# Antibody variants against an anti-anti-sigma factor

The target is the anti-anti-sigma regulatory factor (antagonist of anti-sigma factor) from Desulfobacteraceae.

Target sequence: MVSKNQDKDGNLVMKIEGSLSAYDVGELKNRLLTGLTNYQGIVFDINGVTDCDTLGVQLLLSAKKTADKLNKTFHITGYSQSIQDAVTGVGLKAEDFLCFSKEA

Starting antibody Fv, numbered sequentially along each chain: VH: EVQLVQSGAEVKKPGSSVKVSCKASGGSIRHSLISWVRQAPGQGLEWMGAIIVVLDDTNYAQKFQGRVTITADESTSTAYMELSSLRSEDTAVYYCARRDLQGNRGTYWGQGTLVTVSS VL: NFMLTQPHSVSESPGKTVTISCTRSSGSVDDYLYQWYQQRPGSAPTTVIYEDNKRPSGVPDRFSGSIDSSSNSASLTISGLKTEDEADYYCQSEDLSGIEEIFGGGTKLTVL

All structures and outcomes described here are computed predictions, not experimental measurements.

## Round 1: light-chain I99T

Light-chain Ile99, in CDR-L3, only grazes the target's Asn30. If I99T is made, the antibody is predicted to bind better than the starting design, so the swap is kept.

Thr99 packs against Asn30. Elsewhere, heavy-chain Ile52 meets target Thr37, light-chain Leu33 meets target Tyr39, and the light-chain Gly98 backbone hydrogen-bonds to target Thr34. A smaller, polar side chain may let the loop settle closer to this polar helix surface.

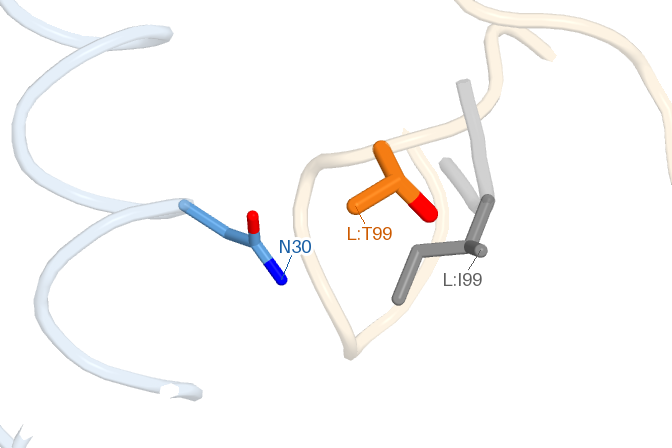
Light-chain I99T beside target Asn30, with the old binder laid onto the new pose, the old side chain gray, the new one orange and the target residue blue. Each close-up shows one of several predicted models, with close polar atoms joined by dashes; the text follows the consensus of the predictions, so the two can differ.

## Round 2: light-chain L96R

In the best design so far, light-chain Leu96 of CDR-L3 has no steady partner. If L96R were made, predicted binding would be about the same, so leucine stays.

Arginine finds no lasting contact either, which probably explains why the added charge matters so little.

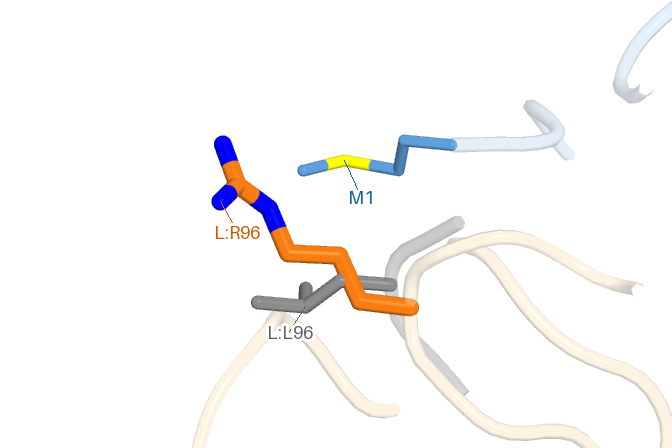
Light-chain L96R, shown with target Met1.

## Round 3: light-chain S97D

Light-chain Ser97, also in CDR-L3, brushes the target's Asn30. With S97D in place, the antibody is expected to bind much as before, and the swap is set aside.

Aspartate rests against target Glu27. Any benefit from that contact may be offset by bringing two acidic groups together.

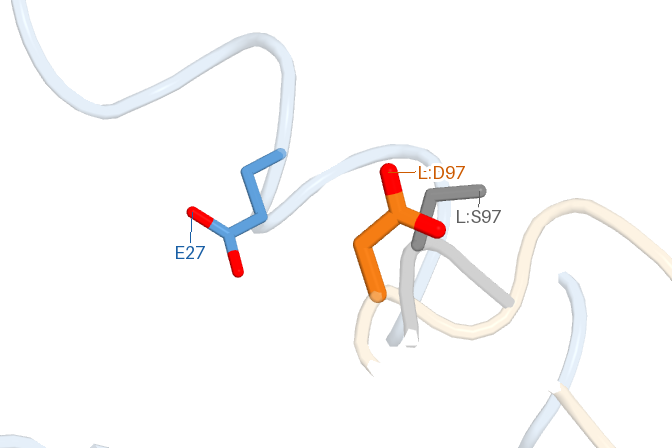
Light-chain S97D, shown with target Glu27.

## Round 4: heavy-chain D57V

Heavy-chain Asp57, in CDR-H2, lies just within reach of the target's Leu33. If D57V is made, the antibody is predicted to bind about equally well, and the swap is not kept.

Valine also only skims Leu33, although heavy-chain Leu55 gains contact with target Leu70. Position 57 seems too peripheral to profit from a hydrophobic side chain.

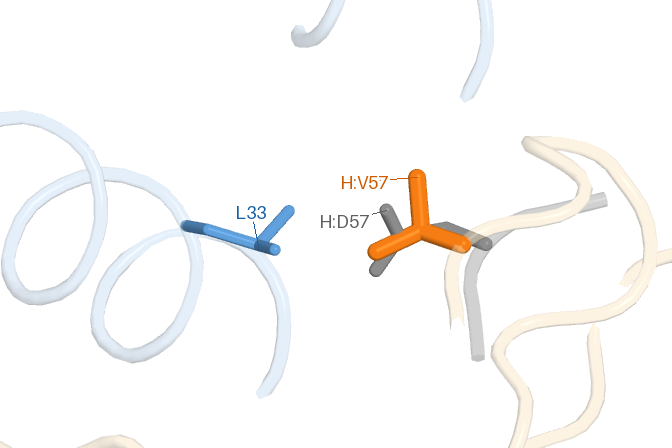
Heavy-chain D57V, shown with target Leu33.

## Round 5: light-chain G98T

Light-chain Gly98, in CDR-L3, hydrogen-bonds through its backbone to the target's Thr34. If G98T were made, modelled binding would improve, so the swap joins I99T in the best design so far.

Thr98 gives up that bond and makes only a glancing contact with target Asn30. Its neighbours gain, however: light-chain Glu94 and Leu96 pack against target Thr34, and light-chain Ser97 against target Glu27. Replacing flexible glycine with a branched residue plausibly favors a loop shape that fits the helix.

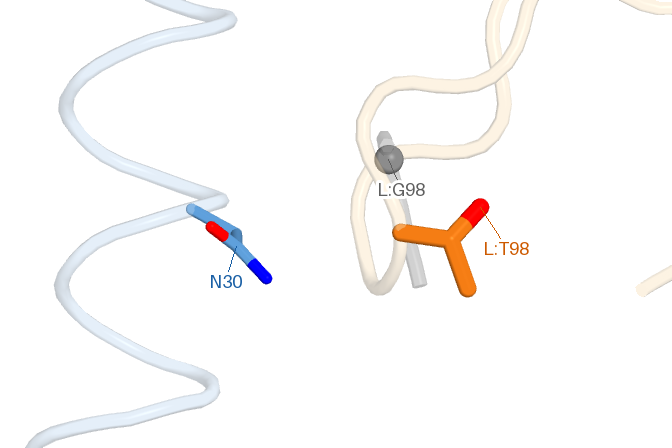
Light-chain G98T beside target Asn30, with the old binder laid onto the new pose.

## Round 6: heavy-chain R99F

Heavy-chain Arg99, in CDR-H3, hydrogen-bonds to the target's Asn38 and to the backbone of its Thr37. Carrying R99F, the antibody is predicted to bind far less readily, so arginine stays.

The variant cannot be placed reliably on the target. Phenylalanine's side chain cannot donate hydrogen bonds, so the likely cause is the loss of a polar anchor.

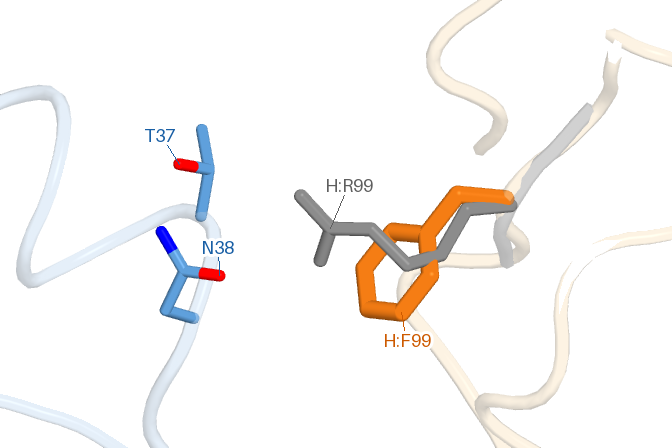
Heavy-chain R99F with target Thr37 and Asn38, the variant laid onto the earlier design's pose.

## Round 7: light-chain D31H

Light-chain Asp31, in CDR-L1, lightly touches the target's Asn5. If D31H is made, the antibody is expected to bind worse, and the swap is dropped.

Histidine makes only faint contact with target Asn5 and Tyr39, which does not explain the decline. Losing a negative charge near target Lys4 is one possibility.

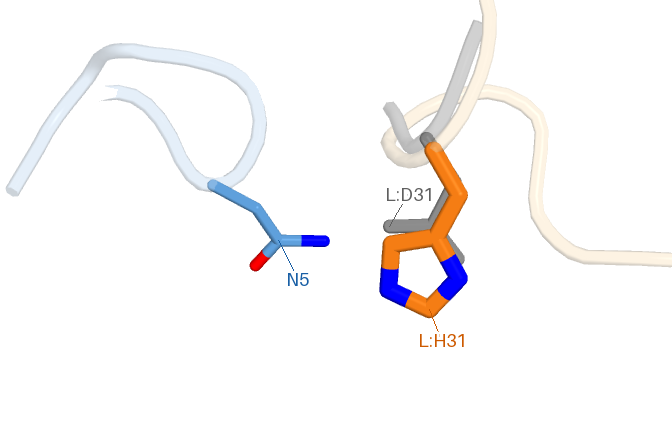
Light-chain D31H, shown with target Asn5.

## Round 8: heavy-chain I52Y

Heavy-chain Ile52, in CDR-H2, sits against the target's Leu33 and Thr37. If I52Y were made, predicted binding would be severely compromised, so isoleucine is retained.

Tyrosine touches the same residues, and heavy-chain Asp57 gains a salt bridge to target Lys29. Yet heavy-chain Arg99 loses its hydrogen bond to the target's Thr37 backbone. The larger ring probably shifts the antibody enough to disturb that anchor.

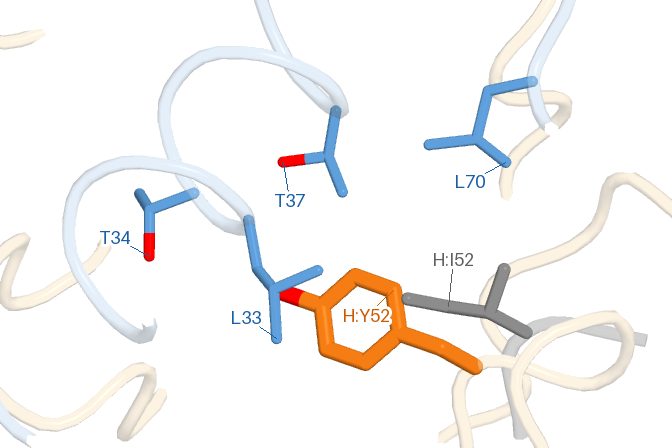
Heavy-chain I52Y, shown with target Leu33, Thr34, Thr37 and Leu70.

## Round 9: heavy-chain D57N, light-chain D30W and L96N

Heavy-chain Asp57 skims target Leu33, light-chain Asp30 of CDR-L1 grazes target Lys4, and light-chain Leu96 rests on target Thr34. With D57N, D30W and L96N together, the antibody is predicted to bind more readily, and all three are carried forward.

Asn57 remains marginal, while Trp30 packs against Lys4. Asn96 contacts target Arg31 and Thr34 and forms a backbone-to-backbone hydrogen bond with Arg31. Closer seating of either light-chain loop could help, but this round cannot separate the swaps.

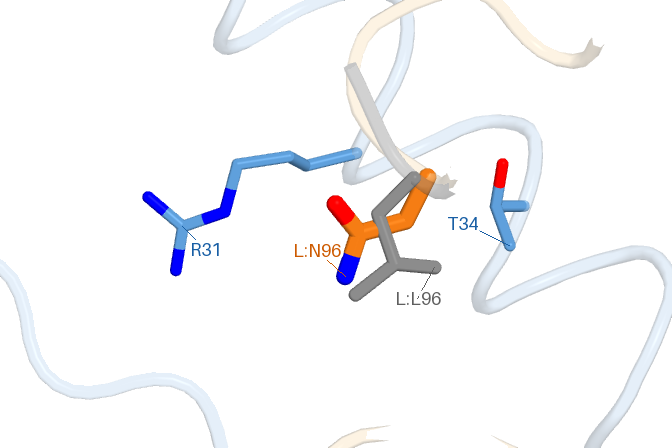
Light-chain L96N, shown with target Arg31 and Thr34.

## Round 10: light-chain W30D

Light-chain Trp30 now lies against the target's Lys4. If W30D restores aspartate, the antibody is predicted to bind about equally well, and the best design so far keeps tryptophan.

Aspartate scarcely reaches Lys4, so the ring's packing appears dispensable. The previous gain therefore probably owes more to light-chain L96N, heavy-chain D57N or both.

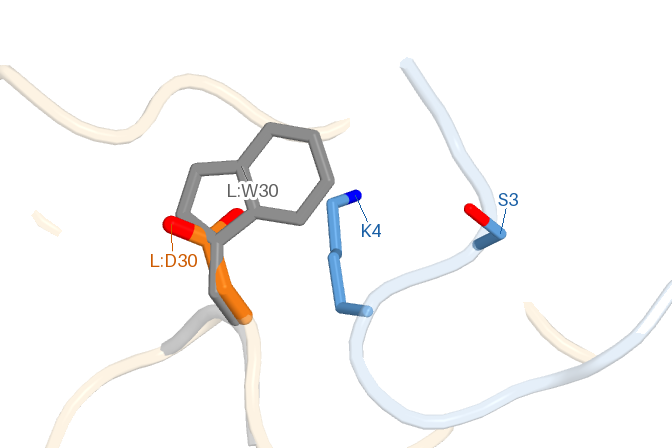
Light-chain W30D, shown with target Ser3 and Lys4.

## Round 11: heavy-chain Q102V, light-chain D31Y and N96H

Heavy-chain Gln102, in CDR-H3, hydrogen-bonds to the target's Leu70 backbone. Light-chain Asp31 brushes target Asn5, and light-chain Asn96 engages target Arg31 and Thr34. If Q102V, D31Y and N96H were made, modelled binding would be much weaker, so none is kept.

Val102 loses the hydrogen bond and only skims target Leu70, Asn71 and Lys72, while Tyr31 grazes target Met1. His96 keeps the backbone bond and the Thr34 contact but no longer packs against Arg31. Losing glutamine's bond is a plausible cause, though any of the swaps may contribute.

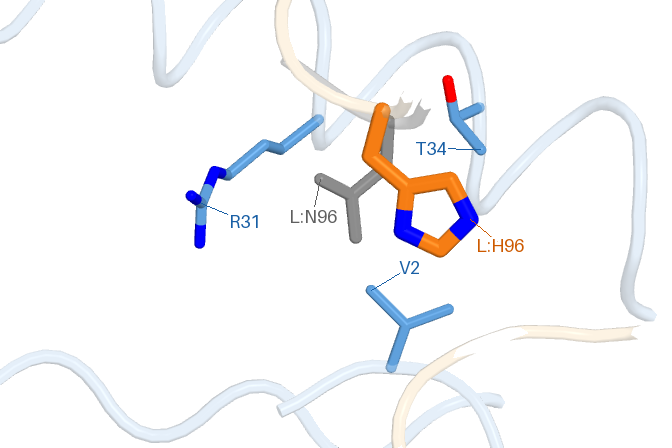
Light-chain N96H, shown with target Val2, Arg31 and Thr34.

## Round 12: light-chain T99H

Light-chain Thr99 rests on the target's Asn30. Given T99H, the antibody is expected to bind less readily, so threonine stays.

Histidine keeps that contact, reaches target Leu33 and hydrogen-bonds to target Thr34. Meanwhile, heavy-chain Arg105 meets target Asn38 but comes close to target Lys72. Repulsion between these positive charges, or the strain of fitting a ring, may outweigh the added contacts.

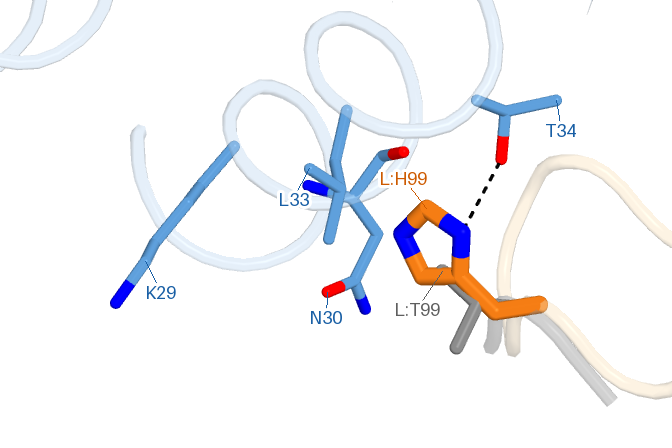
Light-chain T99H, shown with target Lys29, Asn30, Leu33 and Thr34.

## Round 13: heavy-chain R99S, light-chain D31G and Y34N

Heavy-chain Arg99 hydrogen-bonds to target Thr37 and Asn38. In CDR-L1, light-chain Asp31 and Tyr34 lightly touch target Asn5 and Lys4, respectively. If R99S, D31G and Y34N are made, the antibody is predicted to bind far worse, and all are discarded.

No dependable bound arrangement emerges. Serine is probably too short to replace arginine's bonds, which would agree with round 6, but the light-chain swaps may add to the loss.

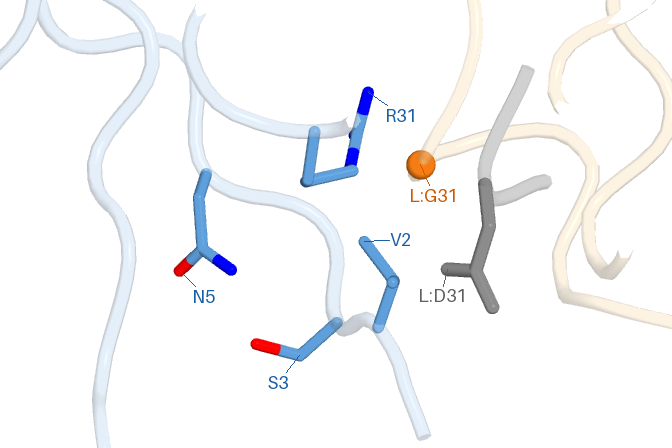
Light-chain D31G, shown with target Val2, Ser3, Asn5 and Arg31.

## Round 14: light-chain N96S

Light-chain Asn96 packs against the target's Arg31 and Thr34 and shares a backbone hydrogen bond with Arg31. If N96S were made, computed binding would be essentially untouched, so asparagine remains.

Serine loses the packing against Arg31 but preserves the backbone bond and the Thr34 contact. A small polar residue seems sufficient here.

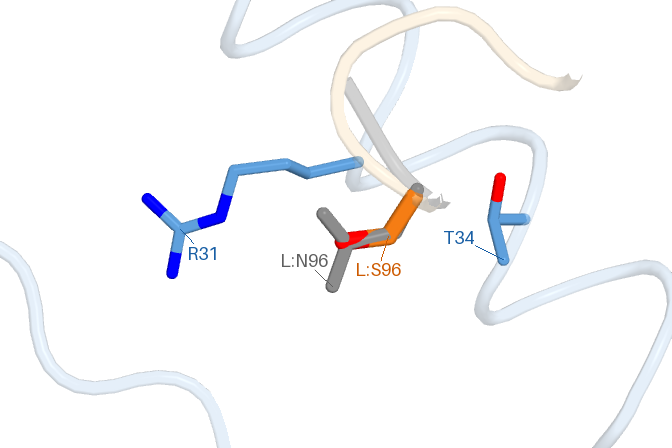
Light-chain N96S, shown with target Arg31 and Thr34.

## Round 15: heavy-chain L55E and Q102Y, light-chain N96D

Heavy-chain Leu55, in CDR-H2, lies against target Thr66 and Lys69. Heavy-chain Gln102 bonds to the target's Leu70 backbone, and light-chain Asn96 engages target Arg31 and Thr34. With L55E, Q102Y and N96D, the antibody is predicted to bind far less readily, and the set is dropped.

Glu55 still touches Thr66 and forms a salt bridge with Lys69, while Asp96 preserves asparagine's contacts. Tyr102 trades its hydrogen bond for packing against target Asn71. Heavy-chain Val54 meets target Lys69, and heavy-chain Arg105 approaches the like-charged target Lys72. The lost bond, that repulsion or the cost of partly burying glutamate could each contribute.

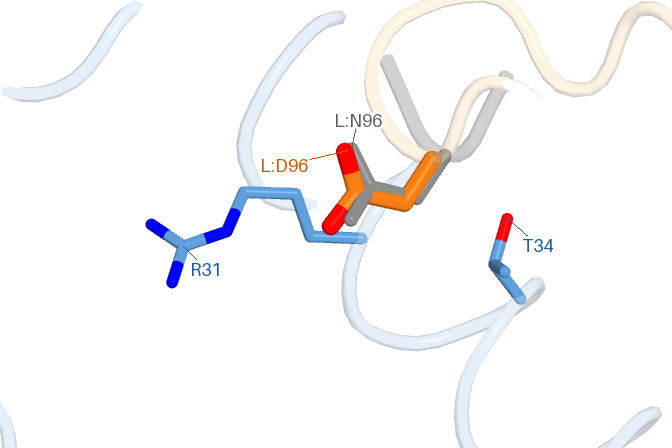
Light-chain N96D, shown with target Arg31 and Thr34.

## Round 16: heavy-chain L101K

Heavy-chain Leu101, in CDR-H3, packs against the target's Thr37 and hydrogen-bonds through its backbone to target Lys72. If L101K is made, the antibody is expected to bind far worse, so leucine stays.

The variant has no trustworthy placement on the target. Lysine probably spoils a nonpolar contact while putting a positive charge near Lys72.

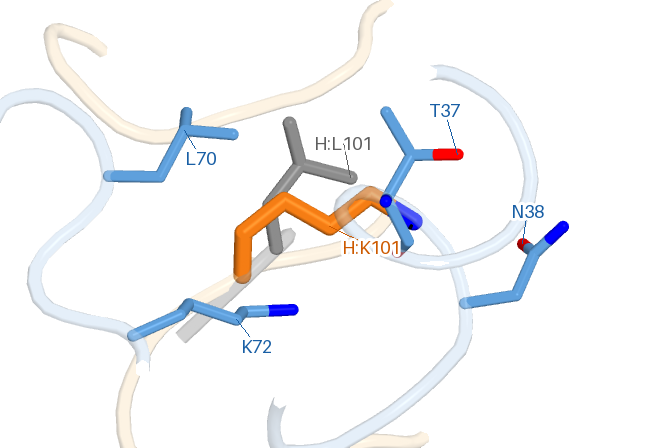
Heavy-chain L101K, shown with target Thr37, Asn38, Leu70 and Lys72.

## Round 17: light-chain W30E

Light-chain Trp30 still leans on the target's Lys4. If W30E were made, predicted binding would be little changed, and the swap is not adopted.

Glutamate makes no lasting contact despite its complementary charge. As in round 10, this position appears to contribute little.

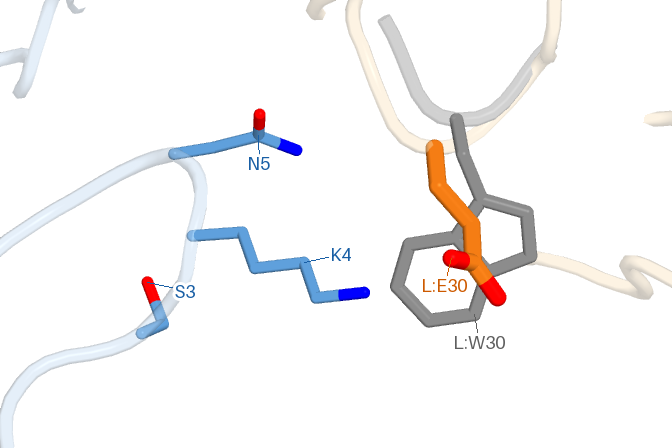
Light-chain W30E, shown with target Ser3, Lys4 and Asn5.

## Round 18: heavy-chain H31D

Heavy-chain His31, in CDR-H1, hydrogen-bonds to the target's Lys69 backbone and rests on its Leu70. With H31D, the antibody is predicted to bind much as before, and histidine is retained.

Aspartate holds neither contact. However, heavy-chain Arg30 takes over the bond to Lys69, and heavy-chain Arg105 packs against target Asn38 and bonds to its backbone. These replacements probably compensate.

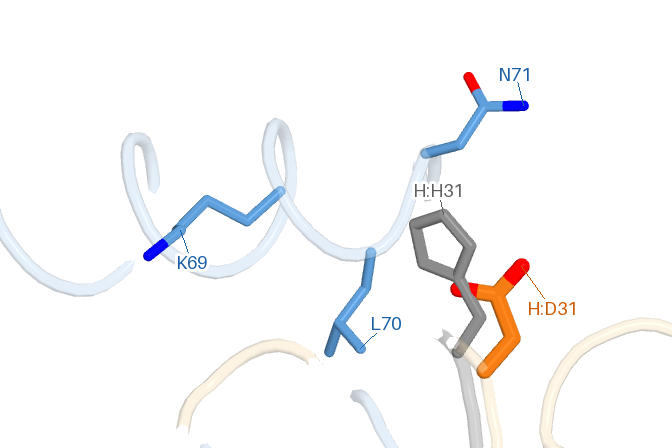
Heavy-chain H31D, shown with target Lys69, Leu70 and Asn71.

## The best design overall

The best design is that of round 9, carrying heavy-chain D57N and light-chain D30W, L96N, G98T and I99T. It is predicted to bind far better than the start, and its interface is modelled with confidence.

Final sequence: VH: EVQLVQSGAEVKKPGSSVKVSCKASGGSIRHSLISWVRQAPGQGLEWMGAIIVVLDNTNYAQKFQGRVTITADESTSTAYMELSSLRSEDTAVYYCARRDLQGNRGTYWGQGTLVTVSS VL: NFMLTQPHSVSESPGKTVTISCTRSSGSVWDYLYQWYQQRPGSAPTTVIYEDNKRPSGVPDRFSGSIDSSSNSASLTISGLKTEDEADYYCQSEDNSTTEEIFGGGTKLTVL

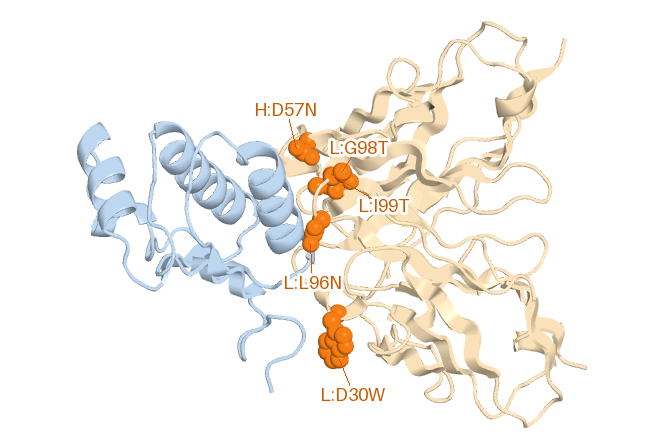
The whole final complex, with the target pale blue, the antibody pale orange and side chains that differ from the start as orange spheres.

## What this target wants from a binder

The predictions favor a precise heavy-chain fit around target Thr37 and Asn38. This means a long hydrogen-bond donor at heavy-chain Arg99 and aliphatic side chains at heavy-chain Ile52 and Leu101, where each single swap tested is very costly. Heavy-chain Leu55 and Gln102, facing target Thr66, Lys69 and Leu70, also look worth preserving, although they change only in combinations.

Along the target helix from Glu27 to Thr34, the predictions favor compact polar residues in the light chain: threonine at 98 and 99, and asparagine or serine at 96. Target Lys4 is held by the light-chain Tyr32 backbone and a salt bridge from light-chain Asp52, neither tested by a swap. Light-chain position 31 prefers aspartate to histidine, whereas light-chain 30 and heavy-chain 31 and 57 tolerate the alternatives examined.

The predictions disfavor aromatic rings at heavy-chain 52 and 99 and light-chain 99, and they suggest keeping positive charge away from target Lys72. An extra contact or salt bridge is no assurance of better predicted binding when an existing anchor is disturbed.